Interviewer: The target is a DUF952 domain-containing protein from Parachlamydiaceae: MREESACPAYLYKIVSPESWGESLLRNQFVPSAPDTDFIHLATAAQLPQIVQKFWSNQDHIILKLLSNKLTGRLVYEANPGGTNKYYHLYEGSIPLEAVVDITVHAISP

The starting nanobody, numbered sequentially along its chain, is: QVQLQESGGGSVQAGGSLTLSCAASGYTDGPVYRGWFRQAPGKENEGVAAISLNGGYKTYADSVKGRFTISRDNAKDTVYLRMNSLKPEDTAIYYCASYKIIGGRIVFIRYWGQGTQVTVSS

Folding the sequences together gives this model.
Amino acid sequence: MREESACPAYLYKIVSPESWGESLLRNQFVPSAPDTDFIHLATAAQLPQIVQKFWSNQDHIILKLLSNKLTGRLVYEANPGGTNKYYHLYEGSIPLEAVVDITVHAISP
Amino acid sequence: QVQLQESGGGSVQAGGSLTLSCAASGYTDGPVYRGWFRQAPGKENEGVAAISLNGGYKTYADSVKGRFTISRDNAKDTVYLRMNSLKPEDTAIYYCASYKIIGGRIVFIRYWGQGTQVTVSS
């Protein structure tokens, strides 16, 4: 069965190194400022454009998440004011146990 | 396997300073954050400070901001917690932590040592 109507096994979240440090310190994911109403998640195919648009020339960390470990309600819909669809996580959280890999992008060594 | 060795605890009067050290060995996994946690008698474990792999990103609990400084010596694989302006409420056992990915999972805290006691008297 094609996965068009089903959630992908992996979803991704881009965070700053500072935010990720705070999440580790609190033993829980700390949402970023744009995640006020819901948490913005991406598929692997969407990452290059998100990085280019919002994270160019910034240190960032890409979290690879098991979608079946997320809590709350996943909705595949356009961002406000946009037409492209992204996964939004409502009324839920990203348990640290959902993170199965991270990729660190540092601008300077 | 990763091993953590804490040192530097002791007794000090309020307003004093101490520096804790945590040496690590055996890193075999991807990116690592290092941190300090503390537990006072009858209290839950509290995160105190964390530092990123490259030492450029530091995070502090609100209760210690401005008084505590976390730092890293990459050559020695050691992190430090410099604690200034100590208060009696800072009295606790301080634990070092290392955050690693094991088997495609983050293990939030891979290792606790025995901890090091910090006692601040008034």

Designer: All structures and binding outcomes here are computed predictions, not measurements.

Interviewer: The first design makes S52I and G55I in the binder's CDR2, where neither old residue has a steady contact, and Y99W in CDR3, where tyrosine rests on target Leu24. Would you keep it or drop it?

Designer: Keep it; predicted binding improves, and it becomes the parent sequence. Trp99 stays on Leu24, Ile52 grazes target Pro17, Trp20 and Ile61, and Ile55 grazes target Val104 and Ala106. The pose shifts, and binder Tyr33 and Tyr57 lose hydrogen bonds. Added nonpolar surface may outweigh that loss.

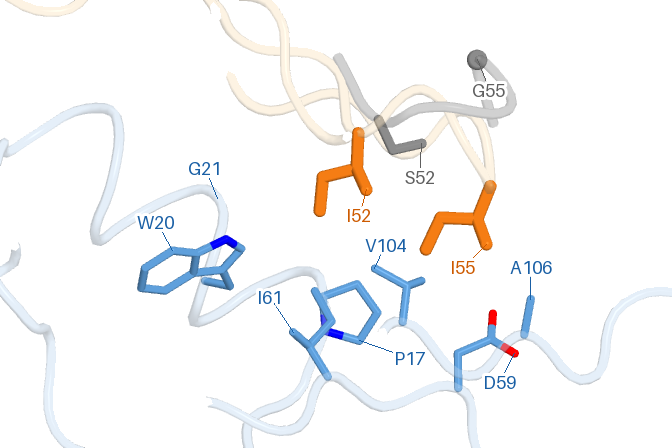
G55I and S52I near target Pro17, Trp20 and Val104, with the old binder overlaid on the new pose, old side chains gray, new ones orange and target residues blue. Here and below, any dashes link polar atoms that lie close in one sampled model; the text counts only contacts that most of the models share.

Interviewer: Binder Trp99 lies against target Leu24, and Arg110 brushes target Asn27. How does W99Y with R110S fare?

Designer: It fares worse in the prediction, so both are dropped. No reliable pose emerges to explain why. Since the starting design accommodates Tyr99, losing Arg110 may matter.

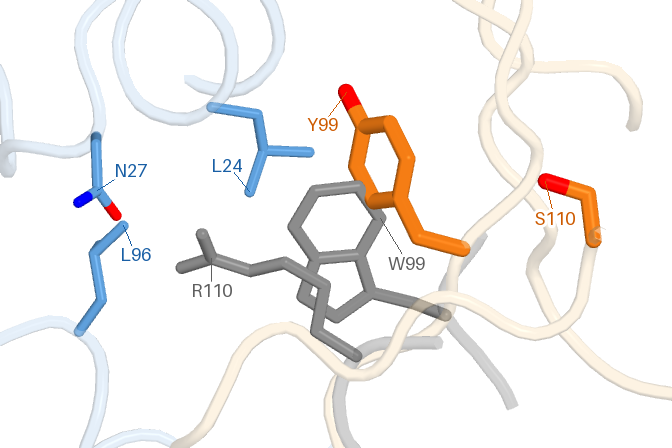
W99Y and R110S beside target Leu24 and Asn27.

Interviewer: Binder Tyr33 meets target Leu24, Asn54 skims target Val104, and Thr59 covers target Gly21, Glu22 and Leu25. Do Y33I, N54W and T59N tighten or loosen the complex?

Designer: Neither; modelled binding is about the same, and the parent sequence stays. Ile33 keeps Leu24, while Trp54 finds no steady partner. Asn59 retains Gly21 and Leu25 and hydrogen-bonds to the target's Glu18 backbone, perhaps offsetting the lost contacts.

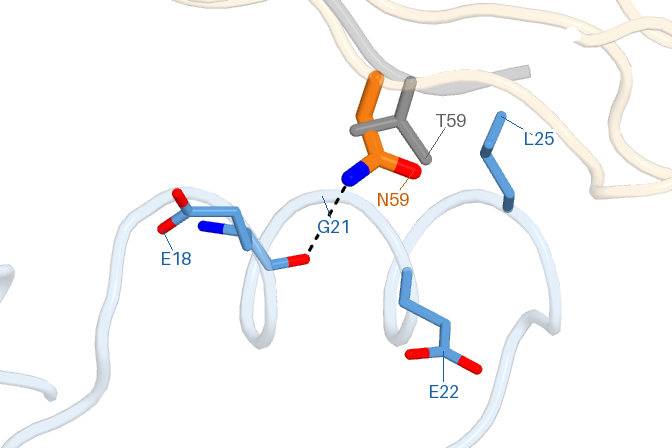
T59N with target Glu18, Gly21, Glu22 and Leu25.

Interviewer: Would you keep V32A with I106L? Binder Val32 has no steady contact, and Ile106 sits against target Asp101.

Designer: Either way; predicted binding hardly shifts, so neither carries forward. Ala32 stays unengaged. Leu106 reaches target Trp20 and Val99, with a backbone hydrogen bond to the latter. However, binder Phe108 loses Trp20 and binder Arg105 nears the similarly charged target Lys69, which may cancel the gain.

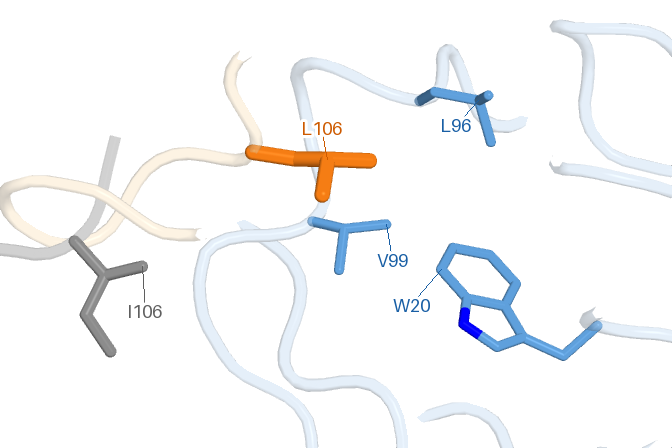
I106L near target Trp20 and Val99, with the old binder overlaid on the new pose.

Interviewer: How do N54E, R105N and I106A fare? Binder Asn54 grazes target Val104, Arg105 has no steady partner, and Ile106 meets target Asp101.

Designer: They fare better in the model and enter the parent sequence. Glu54 settles against Val104, Ala106 meets target Val100, and Asn105 remains free. Binder Ile101 gains target Asp101 and Ile102. A smaller residue at 106 may let CDR3 approach this strand, though no substitution is isolated.

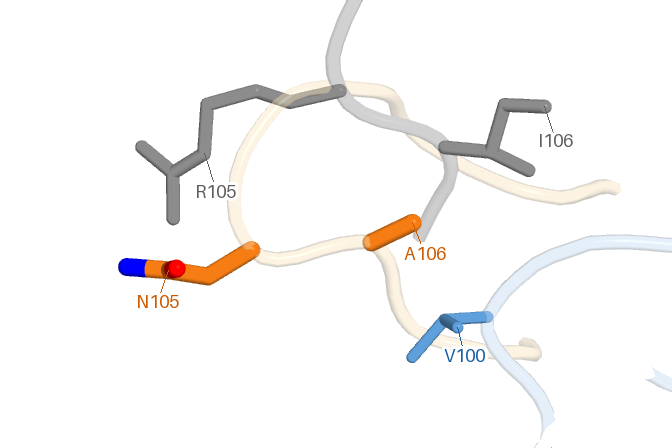
I106A and R105N near target Val100, with the old binder overlaid on the new pose.

Interviewer: Binder Thr59 touches target Gly21 and Leu25, Ile101 spans target Val100 to Ile102, and Phe108 nestles among target Trp20, Leu24, Leu96 and Ile102. Do T59Y, I101Y and F108L tighten or loosen the complex?

Designer: They loosen the modelled complex greatly and are discarded. Both tyrosines keep the old contacts, and Tyr101 adds target Val99, but Leu108 only brushes Leu96. Lost hydrophobic packing could be costly in this setting, as could the tyrosines' bulk.

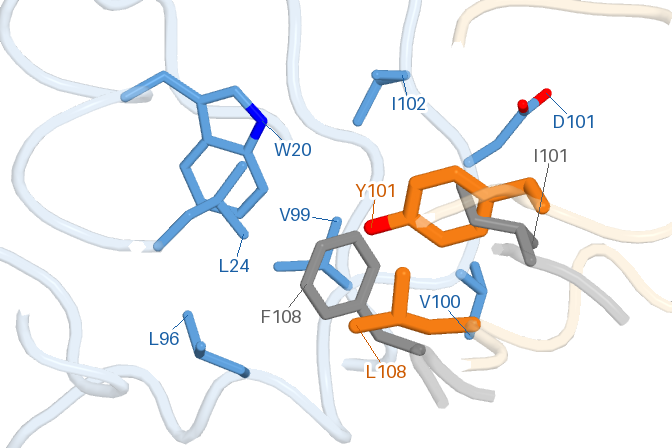
I101Y and F108L with target Trp20, Leu96, Val99 and Ile102.

Interviewer: Would you keep Y33F, A50W and Y57M? Binder Tyr33 contacts target Trp20, Leu24 and Ile102, hydrogen-bonding to Trp20. Ala50 skims target Leu24 and Leu25, and Tyr57 covers target Pro17 and Glu18.

Designer: Drop them; predicted binding suffers. Phe33 keeps the packing but lacks the hydroxyl for that bond, Trp50 presses on both leucines, and Met57 holds only Pro17. Crowding at 50 is one possible cause.

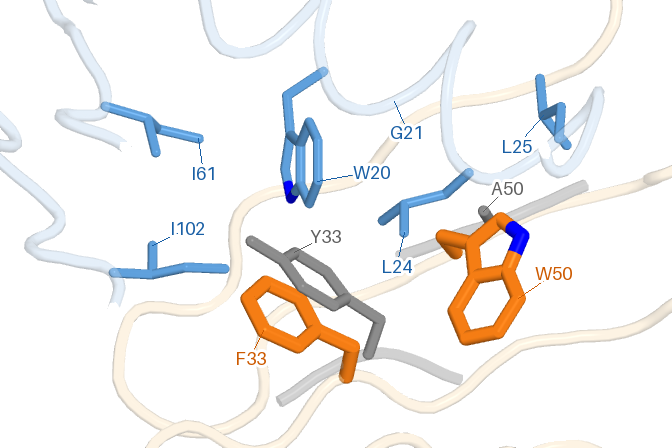
Y33F and A50W with target Trp20, Leu24 and Leu25.

Interviewer: Binder Val107 lightly touches target Lys69 and Val99, and Phe108 occupies the hydrophobic patch around target Trp20. How does V107P with F108L fare?

Designer: It is predicted to fare better and becomes the parent sequence. Pro107 rests on target Glu97, Leu108 forms a backbone hydrogen bond with target Val99, and binder Asn105 lies against and hydrogen-bonds to target Tyr10. Proline restricts the backbone and may align the loop for this pairing, which Leu108 lacks in the earlier design.

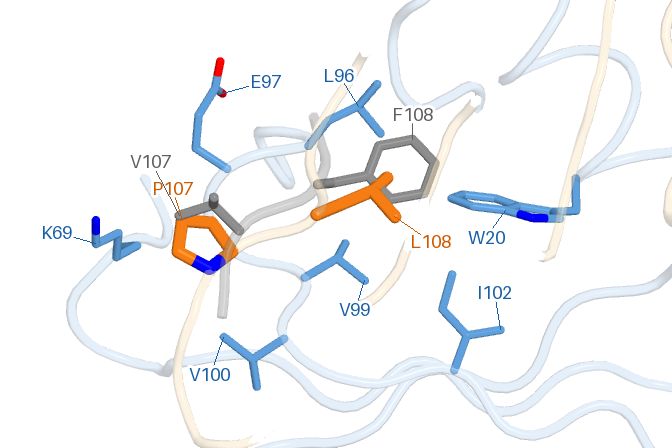
V107P and F108L with target Trp20, Glu97 and Val99.

Interviewer: Do A50L, Y57M and P107Y tighten or loosen things? Binder Ala50 grazes target Leu24 and Leu25, Tyr57 meets target Pro17 and Glu18, and Pro107 meets target Glu97.

Designer: They loosen the computed complex sharply, so the parent sequence stands. Leu50 contacts both leucines, Met57 keeps its partners, and Tyr107 adds a hydrogen bond to target Lys69. Yet binder Asn105 and Arg110 lose their packing against target Tyr10 and Asn27, perhaps because the loop needs proline's shape.

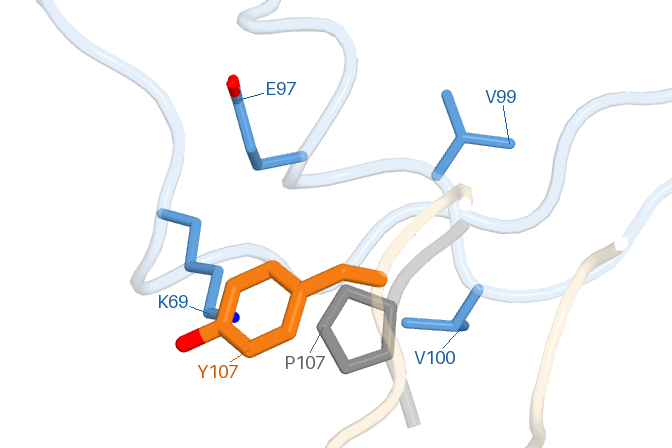
P107Y with target Lys69 and Glu97.

Interviewer: Would you keep A106Y, P107M and L108D? Binder Ala106 brushes target Val99 and Val100, Pro107 sits on target Glu97, and Leu108 pairs with Val99's backbone.

Designer: Drop them; expected binding suffers badly. Tyr106 makes only glancing contacts, Met107 takes over the backbone bond, and Asp108 has no steady partner. Binder Asn105 loses its packing against target Tyr10. The loop seems to slip out of register, and aspartate probably suits this nonpolar patch poorly.

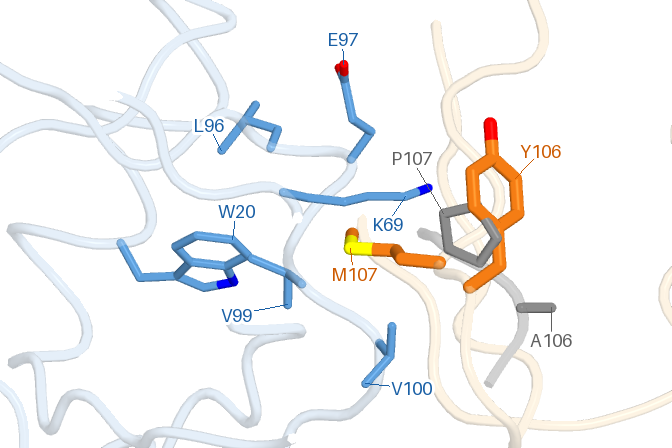
P107M and A106Y with target Glu97, Val99 and Val100.

Interviewer: How does E54R with P107A fare? Binder Glu54 leans on target Val104, and Pro107 on target Glu97.

Designer: It fares worse computationally and is set aside. Arg54 only skims target Ile102 and Val104. Ala107 keeps Glu97 and binder Leu108 gains target Trp20, but binder Asn105 again loses packing against target Tyr10. A more flexible loop or the weaker contact at 54 could be responsible.

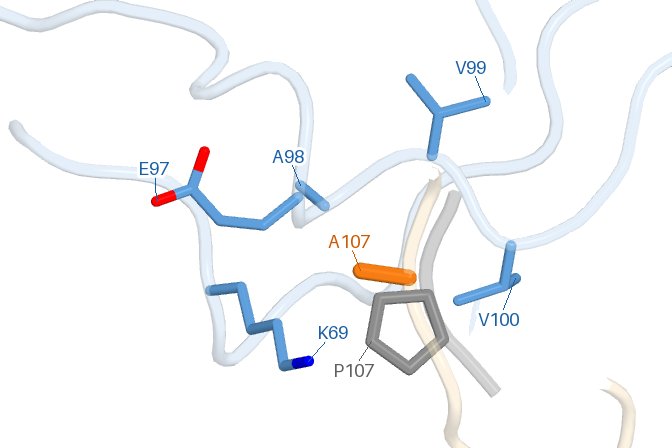
P107A with target Glu97 and Val99.

Interviewer: Binder Glu54 contacts target Val104, Tyr57 covers target Pro17 and Glu18, and Thr59 meets target Gly21. Do E54W, Y57N and T59H tighten or loosen the complex?

Designer: They loosen it in the model, so none is kept. Asn57 retains Pro17 and hydrogen-bonds to Glu18, and His59 adds target Leu25. However, Trp54 scarcely reaches Val104, and binder Arg110 loses packing against target Asn27. Those losses may outweigh a hydrogen bond that must compete with water.

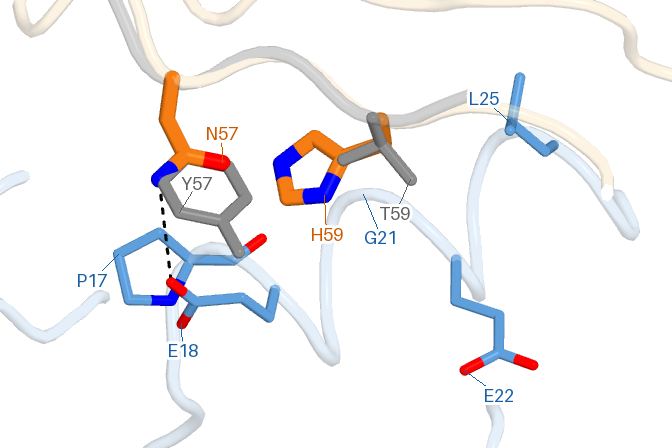
T59H and Y57N with target Pro17, Glu18, Gly21 and Leu25.

Interviewer: Would you keep I55T, Y57N and L108F? Binder Ile55 touches target Pro17, Val104 and Ala106, Tyr57 covers target Pro17 and Glu18, and Leu108 bonds to target Val99.

Designer: Either way; predicted binding is about level, and the parent sequence stays. Phe108 keeps the backbone bond and fills the patch around target Trp20. Meanwhile Thr55 makes only light contact, Asn57 holds just Pro17, and binder Arg110 loses its hydrogen bond to target Asn27. The gains and losses plausibly balance.

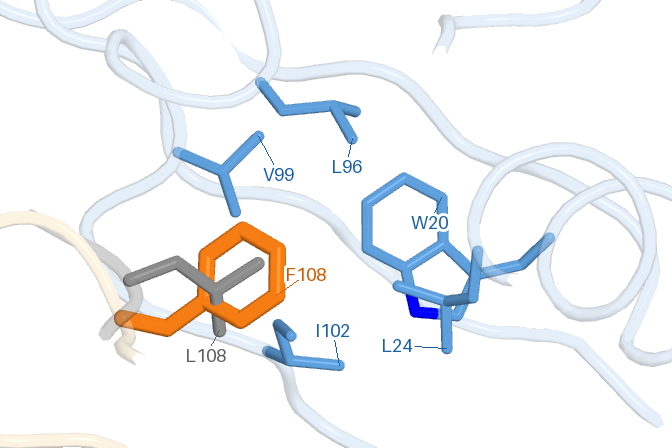
L108F among target Trp20, Leu24, Leu96, Val99 and Ile102.

Interviewer: How do E54D, I55Y and G104S fare? Binder Glu54 meets target Val104, Ile55 bridges target Pro17, Val104 and Ala106, and Gly104 grazes target Val100.

Designer: They are predicted to fare worse and are dropped. Asp54 and Ser104 have no steady contacts, Tyr55 keeps only Val104, and binder Ile52 loses Pro17. Hydrogen bonds appear elsewhere, to target Asp59 and Lys64, but apparently cannot replace the CDR2 packing.

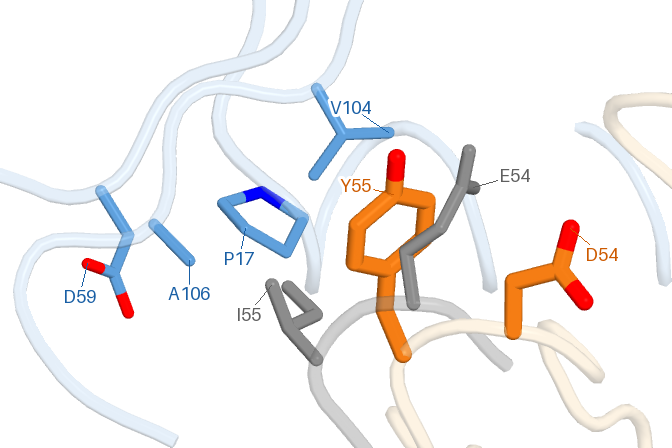
I55Y and E54D with target Pro17, Asp59 and Val104.

Interviewer: Do I55H, P107S and L108R tighten or loosen the complex? Binder Ile55 makes that same bridge, while Pro107 and Leu108 hold target Glu97 and Val99.

Designer: They loosen the modelled complex severely and are rejected. The pose shifts, His55 keeps only target Val104, and Ser107 merely brushes the surface. Arg108 forms a salt bridge with Glu97, but the hydrogen bonds to target Val99 and Tyr10 disappear. Polar replacements may unseat both loops together.

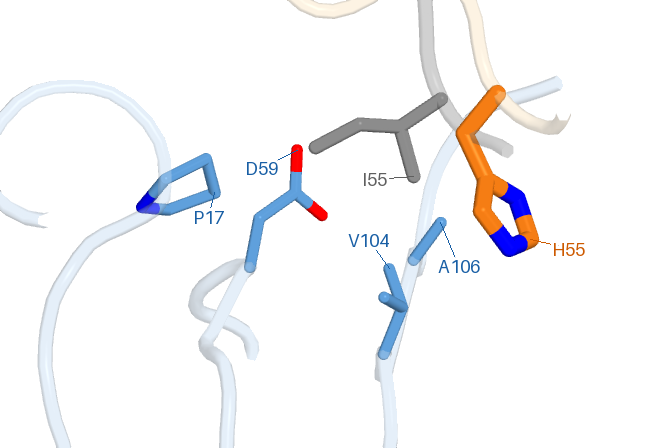
I55H with target Pro17, Val104 and Ala106.

Interviewer: Would you keep P31I, Y33S and Y57S? Binder Pro31 has no steady contact, Tyr33 touches target Trp20, Leu24 and Ile102 with a hydrogen bond to Trp20, and Tyr57 covers target Pro17 and Glu18.

Designer: Keep them; predicted binding improves greatly. Ile31 has no steady partner, Ser33 just grazes Leu24, and Ser57 skims Pro17 and Glu18. The gains lie elsewhere: binder Val32, Ile52 and Leu108 now meet target Ile102, Ile61 and Trp20, respectively. Removing bulky rings, or freeing CDR1 from proline, may let these hydrophobic residues settle closer.

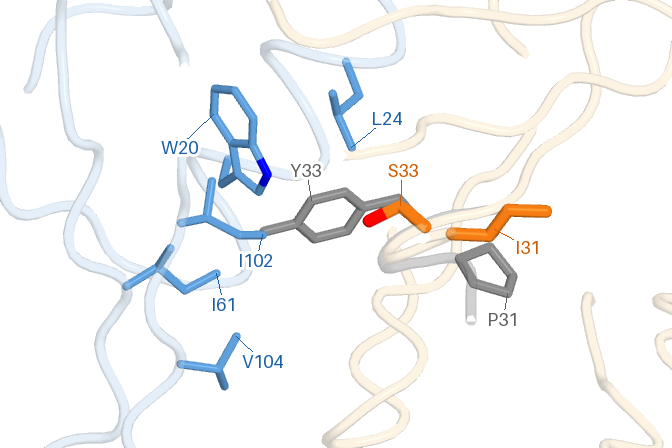
Y33S and P31I with target Trp20, Leu24 and Ile102.

Interviewer: Which design is best overall?

Designer: That one, which is predicted to bind far better than the start, with a confidently modelled interface. It carries P31I, Y33S, S52I, N54E, G55I, Y57S, Y99W, R105N, I106A, V107P and F108L: QVQLQESGGGSVQAGGSLTLSCAASGYTDGIVSRGWFRQAPGKENEGVAAIILEIGSKTYADSVKGRFTISRDNAKDTVYLRMNSLKPEDTAIYYCASWKIIGGNAPLIRYWGQGTQVTVSS

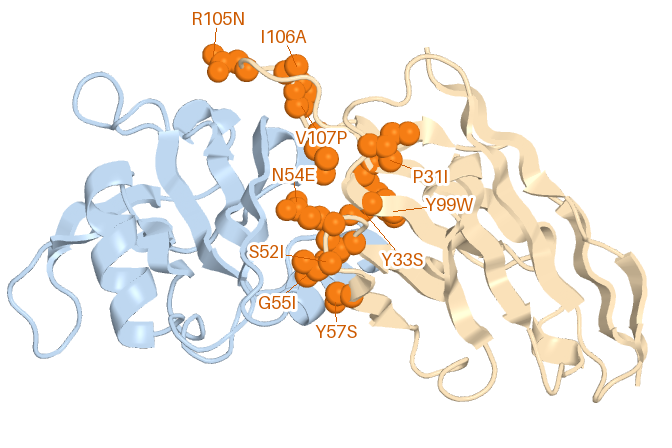
The whole final complex, with the target pale blue, the binder pale orange and side chains that differ from the start as orange spheres.

Interviewer: What does this target want from a binder?

Designer: The predictions favor closely fitted, mostly nonpolar packing, though grouped substitutions leave individual credit uncertain. Along the target helix from Pro17 to Leu25, that means binder isoleucines at 52 and 55, a compact Thr59 and an aromatic Trp99. Binder Val32, Glu54 and Ile101 cover the target strand from Asp101 to Val104.

In CDR3, they favor a polar Asn105 against target Tyr10, a rigid Pro107 on target Glu97, and a hydrophobic residue at 108 that reaches target Trp20 while its backbone pairs with target Val99. Binder Arg110 stays beside target Asn27. Small side chains appear to suit binder positions 33, 50, 57 and 106.

They disfavor designs with bulk at 50, aromatic rings at 55 or 59, charge at 108 or a replacement for Pro107, even when those designs gain a hydrogen bond or salt bridge.